# Mutations in a minibinder against a DUF2247 family protein

The target was a DUF2247 family protein from Pseudomonas citronellolis, and the sequence used may represent one domain of it.

Target sequence: MVLDGGFCFSEAPWLGWGDIAYGLEHGFLSPVGVVEYAVEGLSAESPVEEYELACMTGDDASDVRECVGRLAASSAQDIEEAKKSWIFLIFLWVFNNKNKYRDPLGVLRSCMRILIIQSLLLL

Starting binder sequence: LSELLKFLGEAGFSEDQYELIAEAIIDGKERKENAPAILKKRNRLSRKEAKKAIKKFRKKKKKK

The predicted pose of the binder on its target:
């Protein structure tokens, strides 16, 4: 399932670029959503890479992934913290929108499989 | 929080999974409560200002 980038920024503006890269890699956030997140977080002090990302569109998917990868490489990443952040966002989104899903609990089970099984397989 | 956990009661997660979910939600809620102070410190652009800055950046990039 794919979350809105604006929702992700509104609920979790503390996410690092490693966290965003994790969500993009696992399909929790689309390239369009990443661009939206970058736009929401822009400041006068933002590095050029964040401005480059904010200028992209959904048609630039491979460029978005490459730019996020460069941003993520400059920050420490804790995979377990990234998982907790995405659990928070996903579960909040589905709970807030449960009336829009045929099987909201089934969606959450699928997301947890992605988050848990990937960790076990990478041992 | 309790309403969300009650909603999740029929999901069939393991005890360890429910503990991770609860921890993630509690940690996320705590971080969100601190977020306004962090955002104010960052001098974040308004949406209007961000659109202006993006347009200006695009023009500069096209001249390259």
């Amino acid at each position: 399932m794919v979350l809105d980038g604006g929702f992700c920024f509104s609920e979790a503006p503390w996410l690092g670029w490693g966290d965003i890269a994790y969500g993009l890699e696992h399909g929790f956030l689309s390239p369009v959503g990443v661009v939206e997140y970058a736009v929401e977080g822009l400041s006068a002090e933002s590095p050029v890479e964040e401005y480059e990302l904010a200028c992209m569109t959904g048609d630039d998917a491979s460029d978005v992934r490459e730019c996020v990868g460069r941003l993520a490489a400059s920050s420490a990443q804790d995979i377990e913290e990234a998982k907790k952040s995405w659990i928070f966002l996903i579960f909040l989104w589905v709970f807030n929108n449960k009336n829009k899903y045929r099987d909201p609990l089934g969606v959450l089970r699928s997301c947890m499989r992605i988050l848990i099984i990937q960790s076990l397989l990478l041992l | 929080l309790s309403e969300l956990l009650k909603f999740l009661g029929e999901a069939g997660f393991s005890e360890d999974q429910y503990e991770l979910i609860a921890e993630a939600i509690i940690d996320g809620k705590e971080r969100k409560e601190n977020a306004p102070a962090i955002l104010k410190k960052r001098n974040r652009l308004s949406r209007k200002e961000a659109k202006k800055a993006i347009k200006k950046f695009r023009k500069k990039k096209k001249k390259k």

The site was mostly helical. It included a hydrophobic face around target F91, F95 and M112, a patch around F9, P13 and W14, and a stretch from V39 to C55 that mixed nonpolar and acidic residues. The starting binder, 64 residues long, covered these surfaces with three helices and their connecting loops.

All structures and binding outcomes were computed predictions, not measurements. Each candidate carried one mutation and was compared with its parent, the best design up to that point.

## The hydrophobic face

After Q17E, in binder helix 2, the modelled interface was plausibly as stable as before. Glutamate lay against target M112 and I116 just as glutamine had, and binder A11 picked up a contact with target L105. The two side chains are nearly the same shape, and the added charge appeared to matter little. The starting design remained the parent.

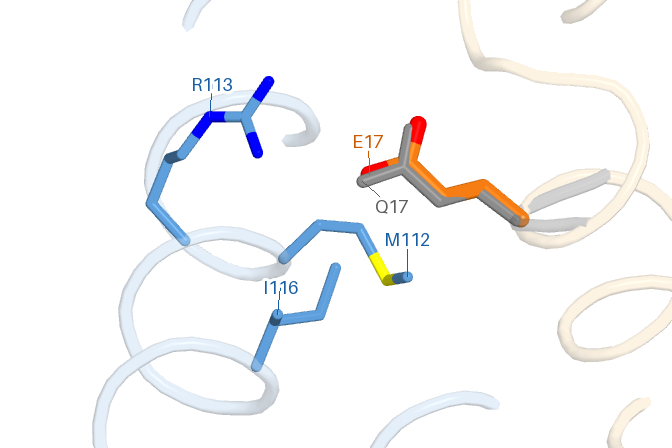
Binder mutation Q17E near target M112, R113 and I116, with the old side chain in gray, the new one in orange and target residues in blue. These views use one predicted model apiece and draw its polar contacts as dashes; the text goes by what most predictions agree on, which may be fewer bonds.

Compared with the parent, the candidate carrying L4P showed a gain in predicted affinity. Leucine, near the start of helix 1, had touched only target F95, whereas proline met both F91 and F95. Binder F7 gained target F91 and V94, and binder E10 reached target L105, while the binder's F7, F13 and Q17 lost target P104, F91 and M112, respectively.

Proline is often tolerated in the first turn of a helix, and its ring stacks well against aromatic side chains. It may have let helix 1 settle more closely on this face. L4P was carried forward.

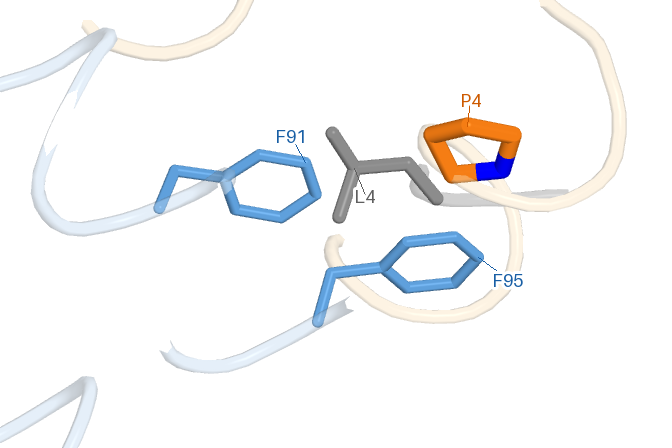
Binder mutation L4P beside target F91 and F95.

For Q17I, the model expected binding to hold. In the new parent, the glutamine rested against target I116 and L120, and isoleucine kept only I116. Binder L20 also lost target L120, while binder F7 regained target P104. A nonpolar side chain offered no evident advantage despite its nonpolar neighbors, and glutamine was kept.

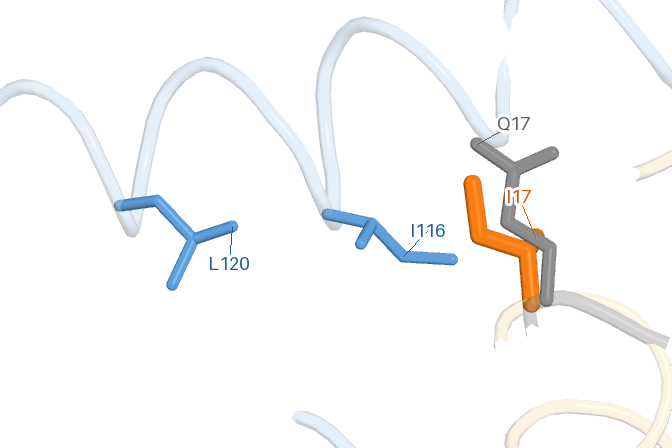
Binder mutation Q17I beside target I116 and L120.

## Polar side chains across the interface

The K61A candidate was predicted to bind about as well as the parent. Lysine, near the end of helix 3, had formed a salt bridge with target E52, and alanine made no lasting contact. Exposed ion pairs often contribute little because water competes for both charges, which may have been the case here. The parent was unchanged.

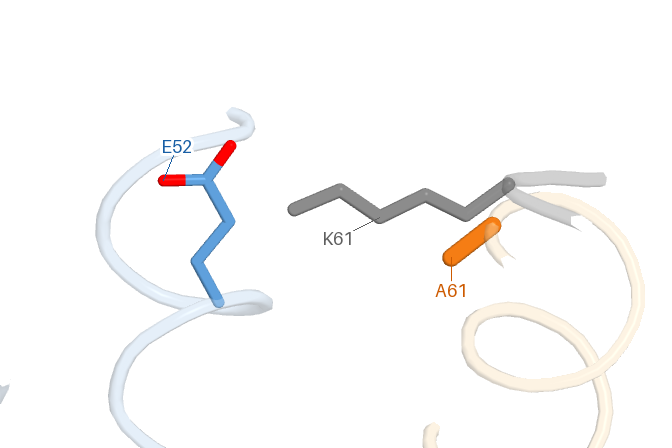
Binder mutation K61A near target E52.

By the model's reckoning, Q17L was as good a binder as the parent. Like isoleucine, leucine retained target I116 and lost L120. Binder F7 gained target P104 and L108, but binder L20 and I21 both lost target I116, and L20 lost L120 as well. With acidic, neutral polar and aliphatic residues all performing alike, position 17 appeared permissive, and glutamine stayed.

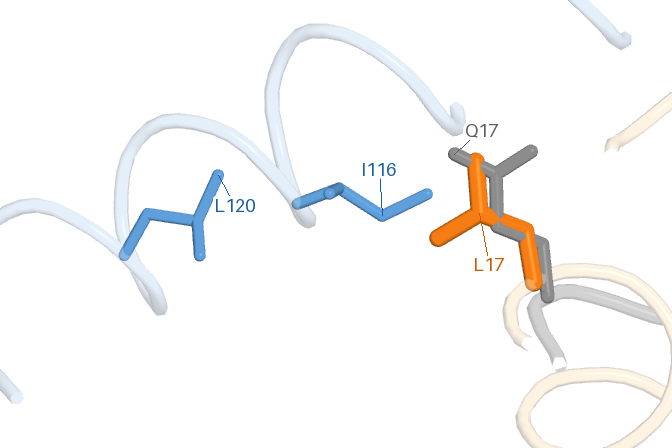
Binder mutation Q17L beside target I116 and L120.

R31Y produced no change in predicted binding. The helix 2 arginine had lain against target W14 and paired with target E81, and tyrosine preserved only the W14 contact. Among other shifts, binder E23 formed a salt bridge with target K84, and binder D27 no longer sat close to the like charge of E81. These changes may have offset the lost ion pair, or that pair may have been worth little. The mutation was not retained.

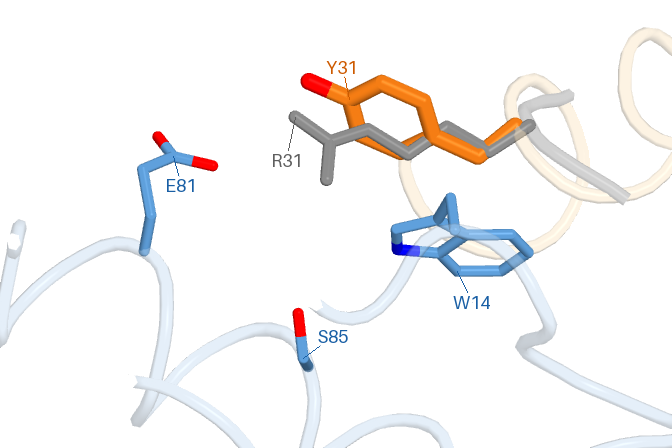
Binder mutation R31Y with target W14, E81 and S85.

With R47Y, the predicted interface was plausibly no more or less stable. Arginine in helix 3 had made a salt bridge with target E40, while tyrosine found no consistent partner on the target. Binder R44 also paired with E40 in the parent, so the bridge from position 47 may have been redundant. Arginine was kept.

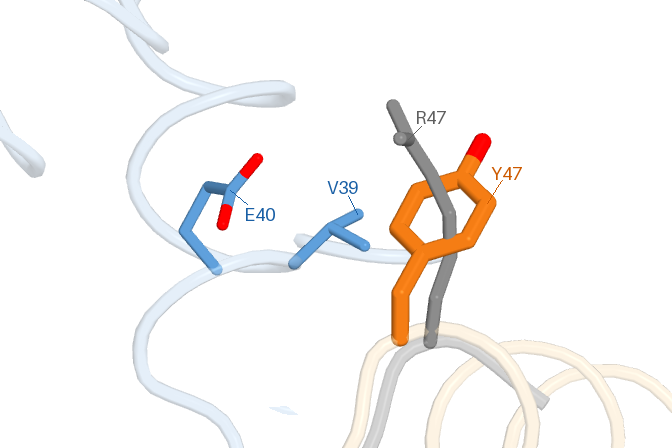
Binder mutation R47Y near target V39 and E40.

Relative to the parent, the candidate carrying R58Y showed no change in computed affinity. This helix 3 arginine had both leaned on target C55 and donated a hydrogen bond to its backbone. Tyrosine only grazed C55, and binder Q17 lost target L120. The hydrogen bond thus seemed dispensable, but the ring added nothing and was not adopted.

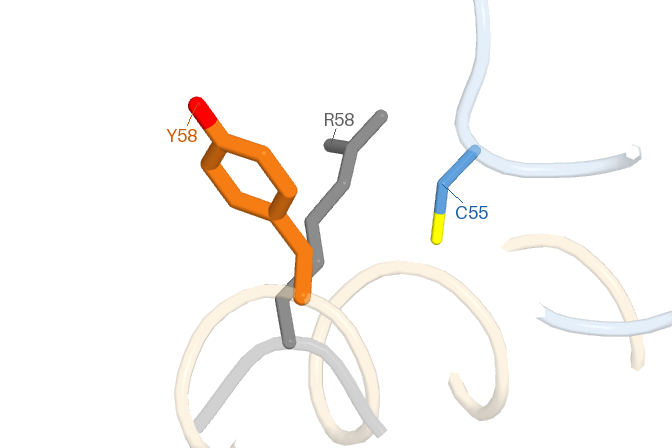
Binder mutation R58Y beside target C55.

For E10Q, binding was again expected to hold. Glutamate and glutamine at this helix 1 position both rested on target L105, although binder L20 lost target L120 in the candidate. A contact with leucine probably uses the side chain's carbon atoms, which would explain why the charge made little difference. The parent still differed from the start only by L4P.

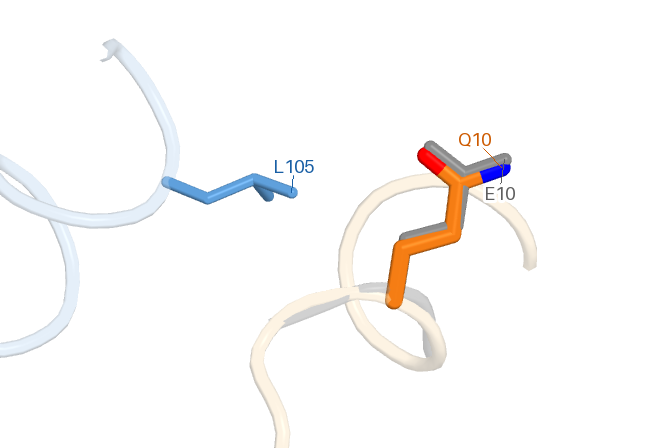
Binder mutation E10Q beside target L105.

## The loop before helix 3 and the flanking helices

The N43G candidate was predicted to bind the target better. Asparagine, in the loop between binder helices 2 and 3, had only brushed target S43, A44 and E45. With glycine, the binder's backbone formed a hydrogen bond to the backbone of target A44. Binder F7 regained target P104, while binder Q17 and L20 lost target L120 and binder R44 lost target G41.

Glycine has no side chain and can adopt backbone angles that strain most residues, so it probably helped the two loops meet main chain to main chain. N43G joined L4P in the parent.

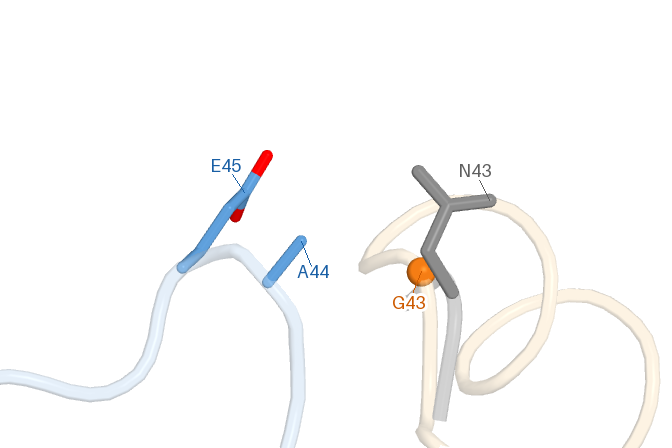
Binder mutation N43G beside target A44 and E45.

By the model's estimate, the reversion P4L was a far weaker binder than the parent. Leucine kept target F95 but lost F91. The accompanying contacts gained with proline also disappeared: binder F7 left target F91 and V94, and binder E10 left target L105.

Binder F13 and Q17 recovered target F91 and M112, respectively, and the backbone of E10 gained a hydrogen bond to target R109, but these evidently did not compensate. Proline had now been favored in two backgrounds, supporting the inference that it improved the seating of helix 1. It was retained.

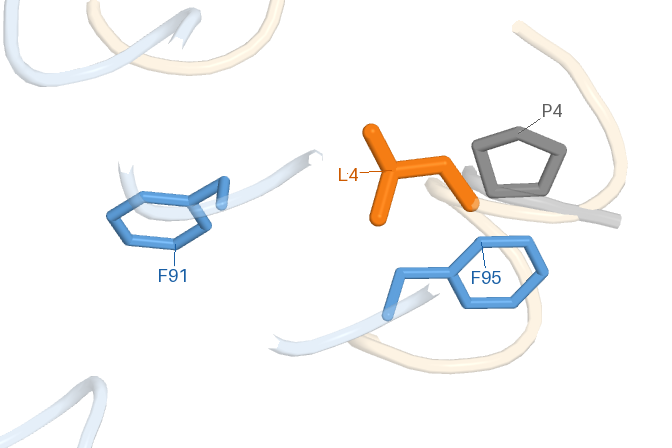
Binder mutation P4L beside target F91 and F95.

A50S gave a worse predicted binder. Both alanine and serine at this helix 3 position made only marginal contact with target V39 and L42. Binder F7 lost target P104, but that contact had come and gone in neutral candidates, so the contacts did not explain the decline. A hydroxyl may have been unwelcome in these nonpolar surroundings, and serine also favors helices less than alanine does. The mutation was dropped.

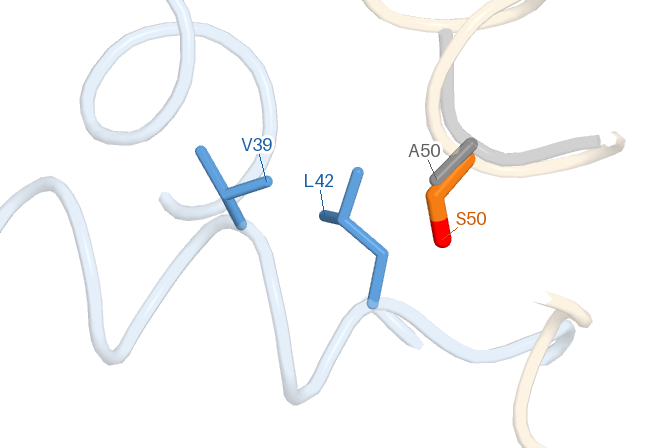
Binder mutation A50S near target V39 and L42.

The modelled interface after F57Y was plausibly less stable. Phenylalanine in helix 3 had nestled among target V48, Y51, E52 and C55, and tyrosine lost V48 while keeping the rest. The added hydroxyl may have pushed the ring away from the valine or been partly buried without a partner. Phenylalanine was kept.

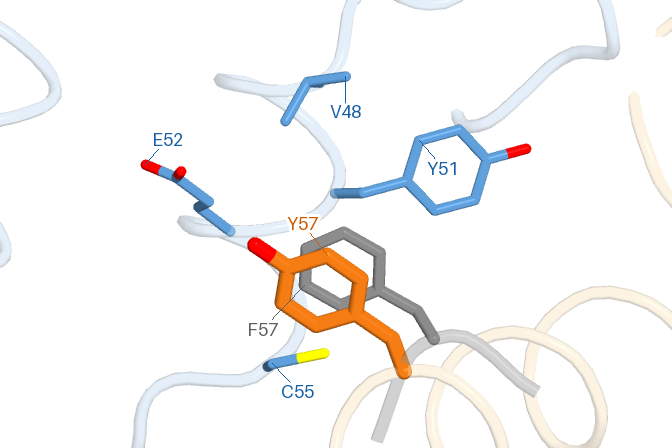
Binder mutation F57Y among target V48, Y51, E52 and C55.

Compared with the parent, the L39D candidate showed a loss of predicted affinity. Leucine in helix 2 had covered target F9 and P13, whereas aspartate scarcely reached P13. The backbone hydrogen bond between binder G43 and target A44 also vanished, as did the contact of binder F7 with target P104. A short, charged side chain probably suited this nonpolar patch poorly and may have unsettled the nearby loop. Leucine stayed.

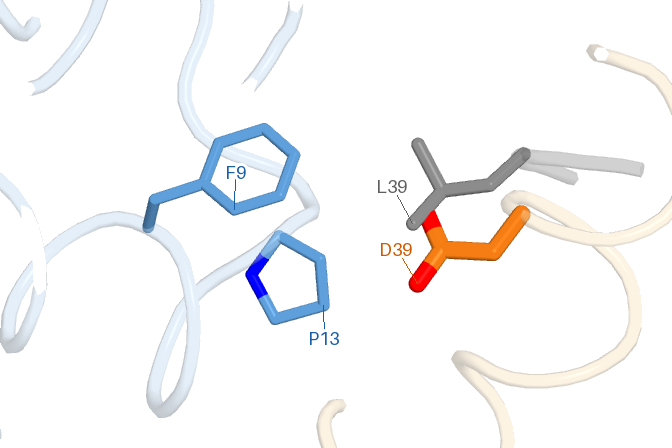
Binder mutation L39D near target F9 and P13.

For R44H, the model expected binding to rise. The loop arginine had touched target F9 and engaged target E40 through both a salt bridge and a hydrogen bond to its backbone. Histidine gave up the salt bridge, kept the F9 contact and the hydrogen bond, and added contact with target G41. Binder R58 lost its hydrogen bond to target C55.

The compact ring may have fitted between F9 and the target backbone better than the long, flexible arginine. R44H was carried forward with L4P and N43G.

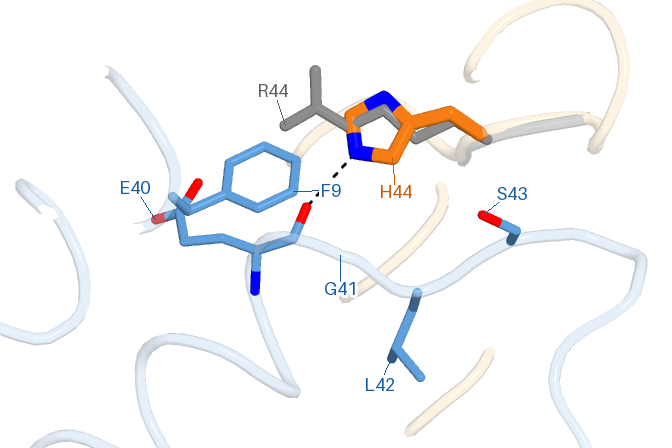
Binder mutation R44H with target F9, E40, G41, L42 and S43.

The A50L candidate was predicted to bind much worse. Where alanine had lightly touched target V39 and L42, leucine pressed against L42 alone. Farther away, binder F7 lost target P104 and L108, and binder E23 lost its close contact with target K84. The bulkier side chain may have shifted the binder on the target. Since serine had also fared worse, the position seemed to need a residue both small and nonpolar, and alanine was kept.

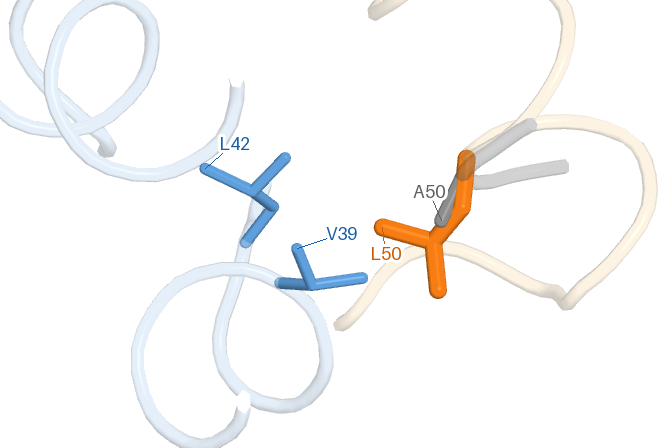
Binder mutation A50L near target V39 and L42.

By the model's reckoning, F7I was a far weaker binder than the parent. Phenylalanine in helix 1 had filled a pocket lined by target F91, V94, F95, K98, P104, L105 and L108, of which isoleucine reached only F95. Binder E10 lost target L105 and binder D27 lost close contact with target K84, while binder E3 gained target F95. Hydrophobicity alone was apparently insufficient, as the shorter, branched side chain lacked the ring's reach. The mutation was rejected.

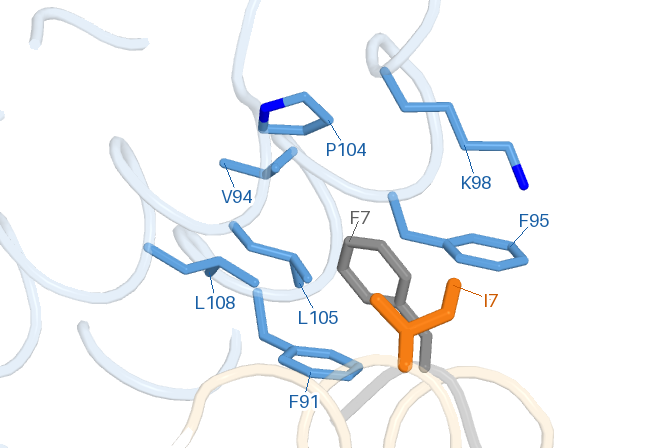
Binder mutation F7I among target F91, V94, F95, K98, P104, L105 and L108.

## The complete interface

The best design carried L4P, N43G and R44H. It was predicted to bind far better than the starting design, and its interface was modelled with confidence.

Final binder sequence: LSEPLKFLGEAGFSEDQYELIAEAIIDGKERKENAPAILKKRGHLSRKEAKKAIKKFRKKKKKK

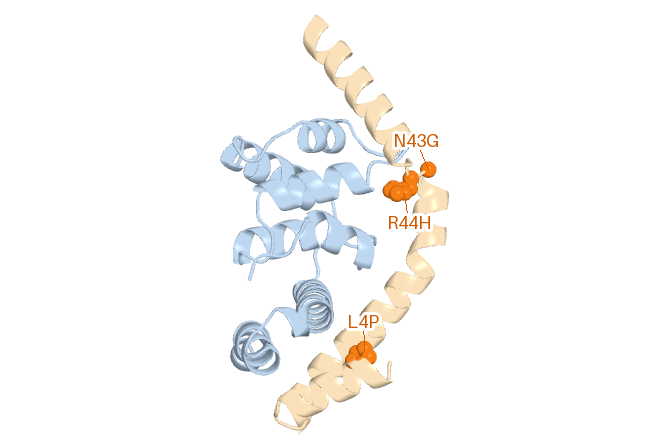
The final complex, with the target in pale blue, the binder in pale orange and side chains that differ from the start as orange spheres.

The predictions favored well-fitted nonpolar side chains at several separate patches. On the binder, these were proline at 4 against target F91 and F95, phenylalanine at 7 in the adjoining pocket, leucine at 39 over target F9 and P13, and phenylalanine at 57 beside target V48 and Y51. In the binder loop, they favored glycine at 43 for backbone pairing with target A44 and histidine at 44 against target F9 and G41. Binder F13, I21, L45 and I54 also contacted the target but were not varied.

Binder positions 10, 17, 31, 47, 58 and 61 tolerated the substitutions tried, and no salt bridge removed on its own proved necessary. The predictions argued against leucine at 4, a smaller aliphatic residue at 7, a negative charge at 39, a hydroxyl on the ring at 57, and either polarity or bulk in place of alanine at 50.